Q: Which surface of the target does the binder cover?

A: On this holo-[acyl-carrier-protein] synthase from a Hydrogenedentes bacterium, it covers two loops and the neighbouring helices, where leucines and tryptophans lie among charged side chains. All outcomes here are predicted from computed structures of the complex, and nothing is measured.

Q: The target is MIVGVGVDIVEVADLAGRLERGTLKRAFSDAELAYAARCPKRRNEILAGRWAAKEAFGKAVGTGLRLDWPLNEVEVAHDDAGRPLFRFGSNVRACLPGGARVHLSISHTPTYAAAFVIICADDEPGSTREEAGG
The starting minibinder is MTNEEILEIARRVVEAAEGLDDSLAKEVAARLRTLVEESERRVAAGEPGEIIPRLLRVAKNTADLFDIPL

A model of the two together, with the target as the first chain:
């Protein structure tokens, strides 16, 4: 069951300007910064994608960026196939429904980044469907 | 820390963030101001619940994000 959806679009130049002014000083984890640093030519584009993901997550949980948790605890990582996924710190995990699964997709160009987040909750096992399925 | 000390910290963070030439800081400050106002109402009613610890956490995270001294 889908319990939340969020989308966000970020202009790469706008994010770059914020980073230069220092207004997003601690929005990114050390791992996120290290990952972006591996490709200096696309650093701002990569970080814009991660910023869009954090904003989309805030929309999906329904609070926006109210900062109940440090933004670097909404960390974007990747799996073995290179697909983006979230790794959450304990403060973020505490605010999610038990058994919640969070899905993430990111796309970007040199000019814009977009992220899409879906939050799913498990159906309760032991209801009528569990008996039918086993 | 007392409830009033936490409210004062949060108010200072709101004013500092509002003063930044940054549209995100202003947006976050507006949301924090709303939380301050709700916290003030609950403290005045004698029923703060968990809103005061939450207020402090949000204020600290806001200050950290925008490099605002507490």
């Amino acid at each position: 069951m889908i319990v939340g959806v969020g989308v966000d679009i970020v202009e790469v130049a706008d994010l770059a300007g914020r980073l230069e002014r220092g207004t997003l000083k601690r929005a990114f984890s050390d791992a996120e910064l290290a990952y972006a640093a591996r490709c200096p030519k696309r650093r701002n584009e990569i970080l814009a994608g991660r910023w869009a993901a954090k904003e989309a997550f805030g929309k999906a949980v329904g609070t926006g960026l109210r900062l109940d948790w440090p933004l670097n605890e909404v960390e974007v990582a990747h799996d073995d196939a290179g697909r983006p996924l979230f790794r959450f710190g304990s403060n973020v995990r505490a605010c999610l429904p038990g058994g919640a699964r969070v899905h993430l997709s990111i796309s970007h160009t040199p000019t814009y980044a977009a992220a899409f987040v879906i939050i799913c909750a498990d159906d309760e096992p032991g209801s009528t469907r569990e008996e039918a399925g086993g | 820390m007392t409830n009033e000390e936490i409210l004062e910290i949060a108010r200072r963070v709101v004013e500092a963030a509002e003063g930044l030439d940054d549209s995100l800081a202003k947006e976050v400050a507006a949301r924090l101001r709303t939380l301050v106002e709700e916290s003030e109402r609950r403290v005045a009613a004698g029923e703060p619940g968990e809103i005061i610890p939450r207020l402090l956490r949000v204020a600290k995270n806001t200050a950290d994000l925008f490099d605002i001294p507490l």
What does the binder edit p.Thr62Trp do?

A: It is predicted to weaken binding. Thr62, in helix 3, only grazes target Leu67, and the mutant has no reliable docked position. The indole may be too bulky.

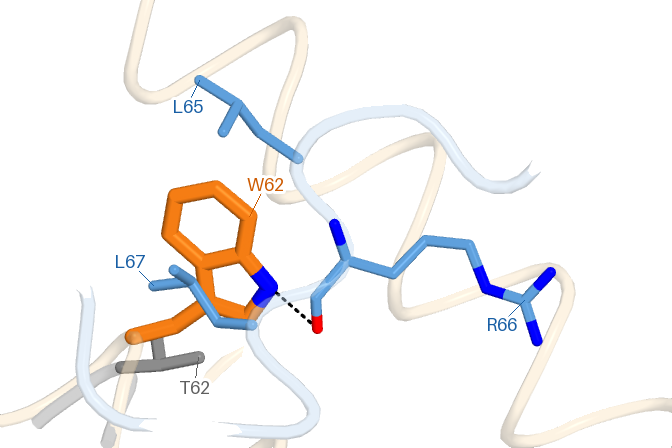
p.Thr62Trp near target Leu65, Arg66 and Leu67, with the old side chain gray, the new one orange and target residues blue. Only one of the repeated predictions is pictured each time, with dashes for its possible hydrogen bonds; the description keeps to bonds found in a majority of the models.

Q: And p.Thr62Ile?

A: Predicted binding is about unchanged. Isoleucine rests against target Leu67, but binder Val58 and Leu65 lose that residue, and a salt bridge to target Arg21 goes. Thr62 stays.

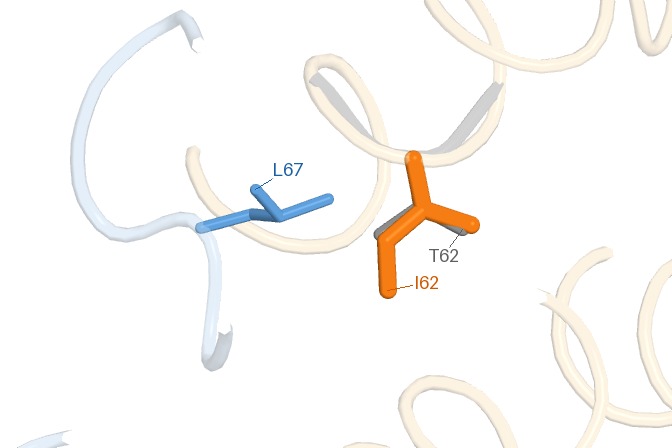
p.Thr62Ile beside target Leu67.

Q: What about p.Leu24Phe?

A: This is a better predicted binder and becomes the incumbent. In helix 2, leucine lies against target Trp51; phenylalanine also reaches target Leu24, Leu65 and Leu71. Its ring probably fills this hydrophobic hollow more completely.

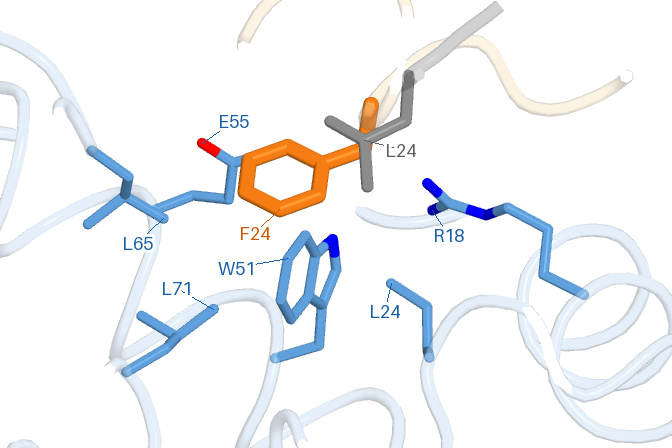
p.Leu24Phe among target Leu24, Trp51, Leu65 and Leu71.

Q: Next, p.Val58Ala + p.Phe66Arg?

A: The pair is predicted to destabilize the complex greatly, leaving no dependable pose. In helix 3, Val58 sits against target Leu67 and Asp68, while Phe66 brushes target Thr23. Both edits remove nonpolar surface, and either could be responsible.

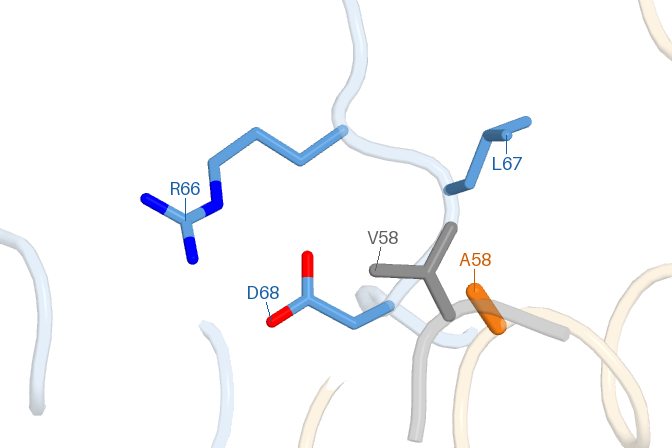
p.Val58Ala with target Arg66, Leu67 and Asp68.

Q: How does p.Asn61Trp fare?

A: Expect a much weaker binder. Asn61, in helix 3, hydrogen-bonds to the backbone of target Leu67 and nestles against target Trp69 and Pro70. The mutant cannot be placed with confidence; a large ring probably cannot match the small amide's fit.

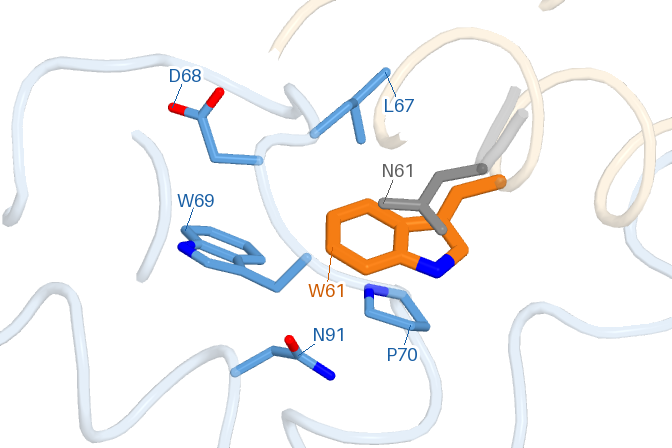
p.Asn61Trp by target Leu67, Asp68, Trp69 and Pro70.

Q: And p.Asp21Glu + p.Phe24Ala?

A: The mutant is a poorer predicted binder. Loop residue 21 loses its faint contact with target Arg21. Alanine merely skims target Arg18, Trp51 and Glu55, presumably leaving the ring's hollow empty.

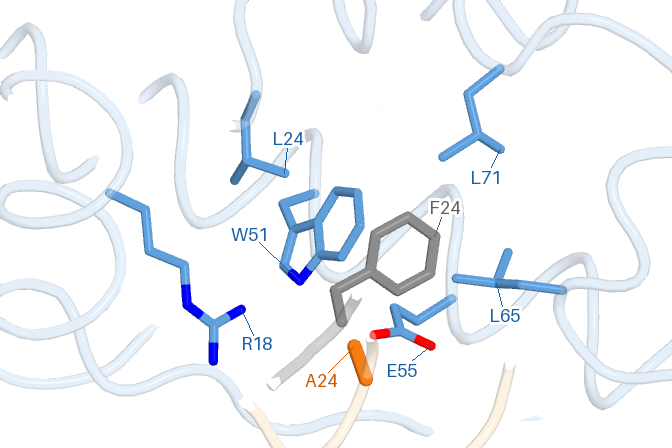
p.Phe24Ala amid target Arg18, Trp51, Glu55 and nearby leucines.

Q: What of p.Asp22Arg + p.Phe24Arg?

A: Predicted binding weakens sharply, with no trustworthy pose. Loop residue Asp22 forms a salt bridge with target Arg18 and a hydrogen bond with target Thr23. Arginine there could repel Arg18, while arginine at 24 would bury a charge. The effects cannot be separated.

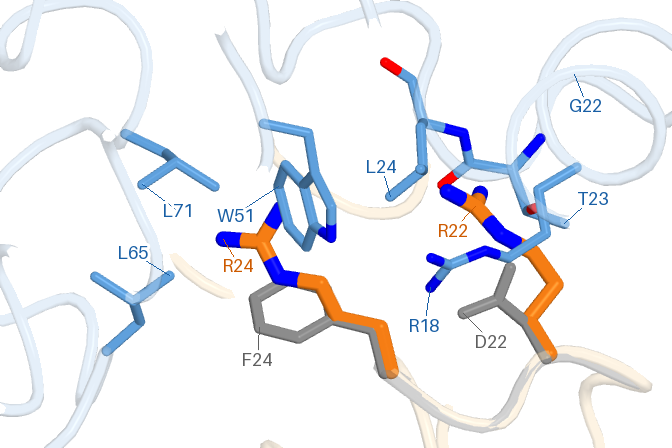
p.Asp22Arg + p.Phe24Arg laid onto the incumbent's pose, with target Arg18, Thr23 and Trp51.

Q: Then p.Phe24Ile + p.Arg54Asn?

A: This is expected to be a far weaker binder, and its placement is uncertain. Isoleucine may fill the hollow poorly, and helix 3 gives up the arginine that pairs with target Asp68. Either loss might matter.

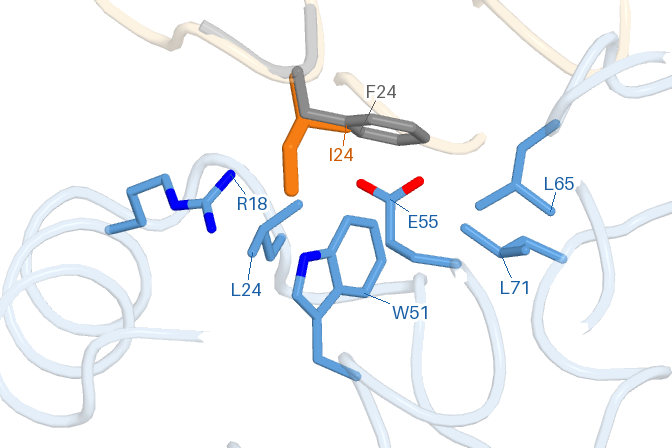
p.Phe24Ile laid onto the incumbent's pose, with target Trp51, Leu65 and Leu71.

Q: What does p.Asp21Glu do alone?

A: It leaves predicted binding essentially level, so Asp21 stays. Both acids make only glancing contact with target Arg21. That points to p.Phe24Ala as the cause of the earlier setback in their shared mutant.

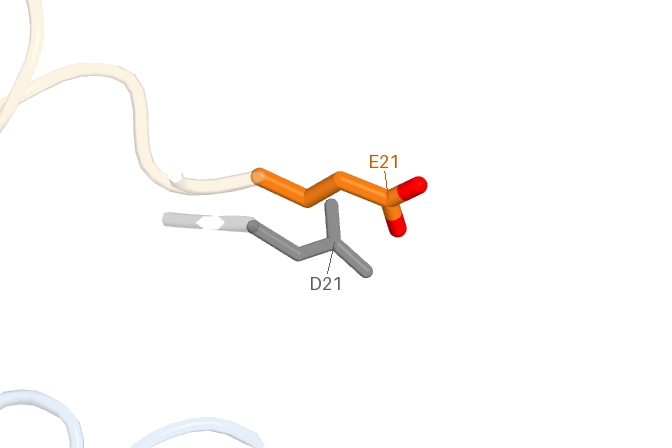
p.Asp21Glu, with no target residue close enough to draw.

Q: How about p.Glu27Arg + p.Val28Met?

A: Together they are predicted to stabilize the complex, and both join the incumbent. In helix 2, Glu27 has no steady partner, whereas arginine forms a salt bridge with target Glu55. Methionine keeps valine's contact with target Leu67 and adds target Leu65. Complementary charge and longer reach could each contribute.

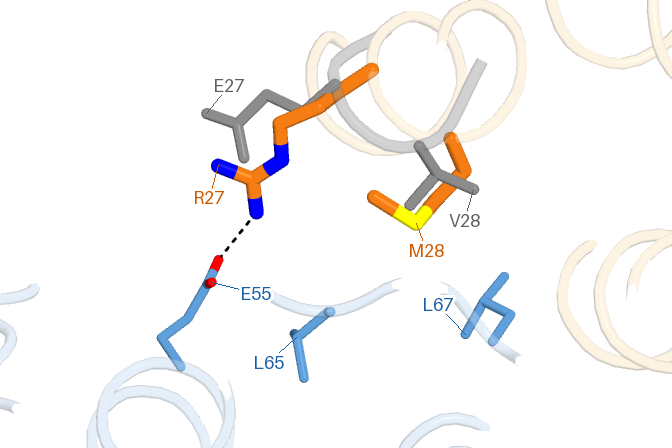
p.Glu27Arg + p.Val28Met with target Glu55, Leu65 and Leu67.

Q: And p.Thr62Ile on this background?

A: Predicted binding hardly moves, and the incumbent stands. Threonine now lies against target Leu67 already, so isoleucine seems to add little.

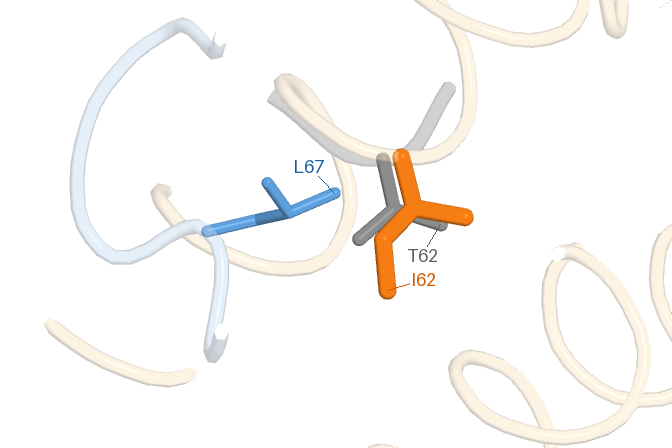
p.Thr62Ile next to target Leu67.

Q: What happens with p.Arg31Trp + p.Phe66Gln?

A: They are predicted to weaken binding severely, and no convincing pose emerges. Arg31, in helix 2, hydrogen-bonds to the backbone of target Thr63 and Leu65; binder Phe66 only skims target Thr23. Crowding at 31 or lost nonpolar bulk at 66 could be at fault.

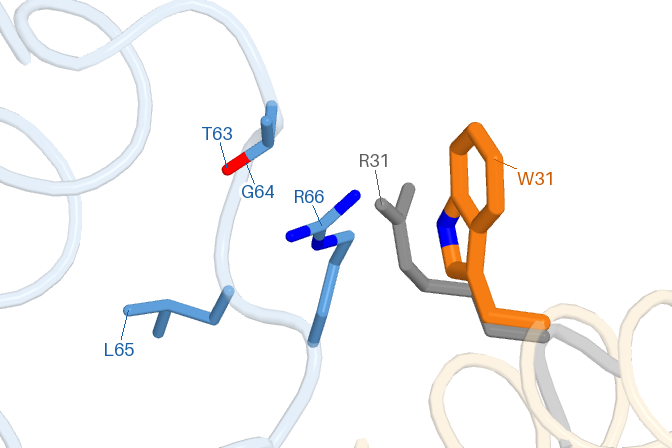
p.Arg31Trp laid onto the incumbent's pose, by target Thr63, Gly64, Leu65 and Arg66.

Q: And p.Arg31Asn?

A: It is predicted to strengthen binding and is carried forward. Asparagine gives up those hydrogen bonds and scarcely reaches target Leu65 and Arg66. However, it also removes a positive charge from beside target Arg66, and relieving that repulsion may outweigh the loss.

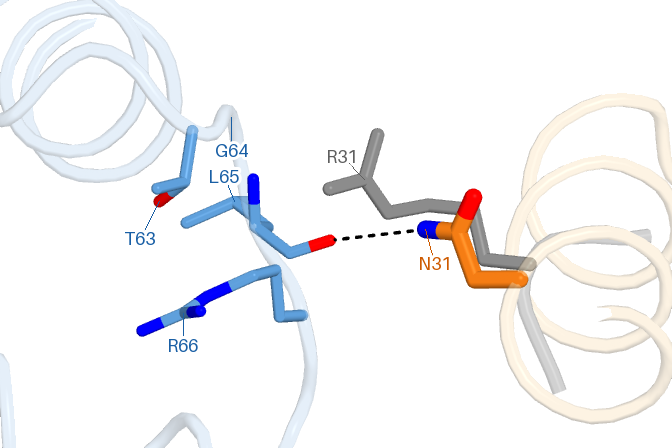
p.Arg31Asn near target Thr63, Gly64, Leu65 and Arg66.

Q: What about p.Asp22Ser?

A: A weaker binder is expected. Serine still touches target Thr23 but loses the hydrogen bond to it and the salt bridge to target Arg18, suggesting that the carboxylate anchors this loop.

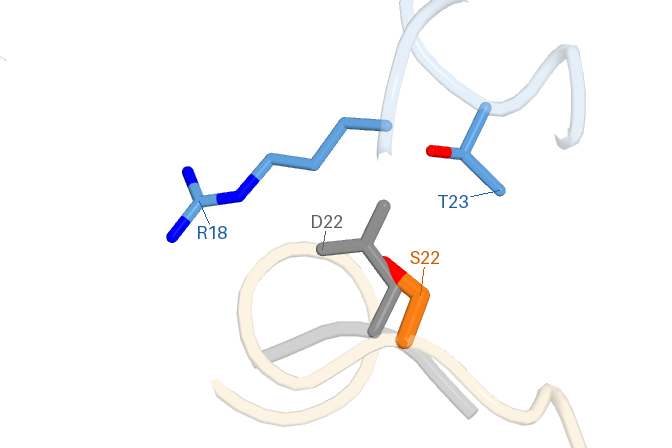
p.Asp22Ser with target Arg18 and Thr23.

Q: How does p.Leu65Val + p.Asp67Gly fare?

A: The result is a better predicted binder and the new incumbent. In helix 3, valine retains leucine's contacts with target Leu67 and Leu71, and its backbone hydrogen-bonds to that of target Lys25 and Arg26. Glycine, in the following loop, surrenders a salt bridge to target Arg26, while binder Phe66 comes to rest on target Leu24. Smaller residues may let the backbones settle closer, though neither edit can be credited alone.

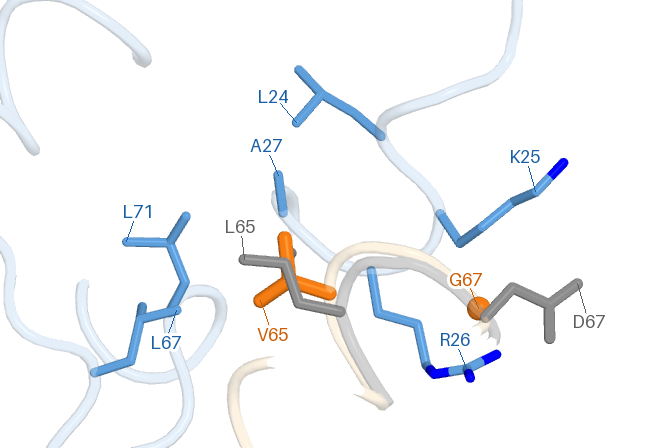
p.Leu65Val + p.Asp67Gly with target Lys25, Arg26, Leu67 and Leu71.

Q: And p.Ser23Val + p.Arg27Ile?

A: These are predicted to destabilize the complex heavily, with no credible pose. In helix 2, Ser23 hydrogen-bonds to target Arg18 and Arg27 pairs with target Glu55. Nonpolar side chains can do neither, which plausibly explains the drop.

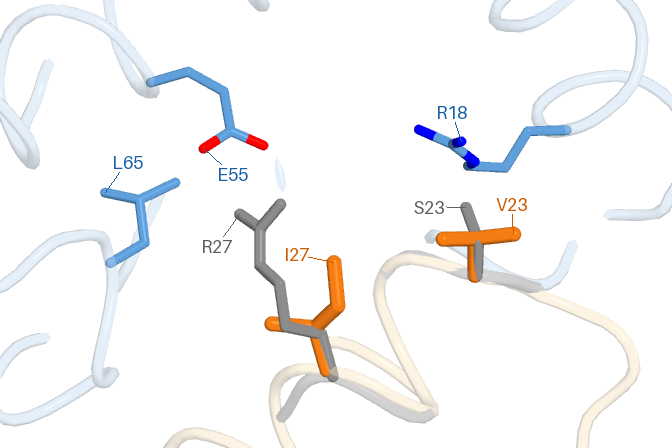
p.Ser23Val + p.Arg27Ile laid onto the incumbent's pose, with target Arg18, Glu55 and Leu65.

Q: Which design is best overall?

A: The incumbent, carrying p.Leu24Phe + p.Glu27Arg + p.Val28Met + p.Arg31Asn + p.Leu65Val + p.Asp67Gly. It is a far better predicted binder than the start, with a confidently modelled interface.

Its sequence is MTNEEILEIARRVVEAAEGLDDSFAKRMAANLRTLVEESERRVAAGEPGEIIPRLLRVAKNTADVFGIPL

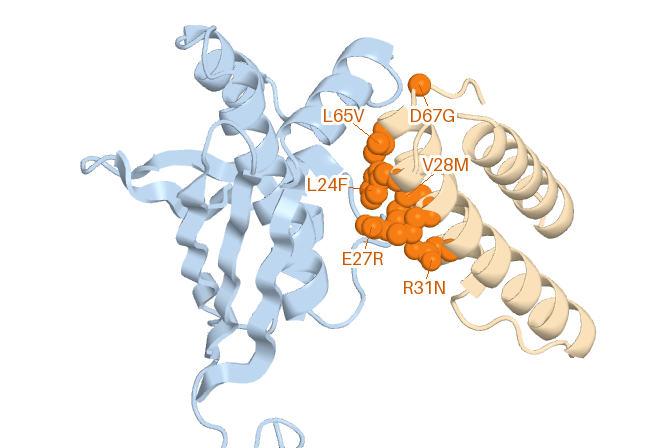
The final complex, target pale blue and binder pale orange, with side chains that differ from the start as orange spheres.

Q: What does this target want from a binder?

A: The predictions favor a hydrophobic centre: an aromatic ring at binder position 24 against target Trp51, Leu65 and Leu71, with Met28 and Val65 on target Leu67. Around it, they favor matched polar partners: binder Asp22 and Ser23 for target Arg18, binder Arg27 for target Glu55, and binder Asn61 for the backbone of target Leu67. The best model also pairs binder Arg54 with target Asp68, and binder Asp64 with target Arg26. Modest side chains suit position 31 and, as a pair, 65 and 67.

They disfavor tryptophan at binder positions 61 and 62, shrinking Phe24, removing the acid at 22, and arginine at 31 beside target Arg66. The evidence for Ser23, Arg27, Met28, Arg54, Val58 and Phe66 comes from paired edits, so their individual importance is less certain.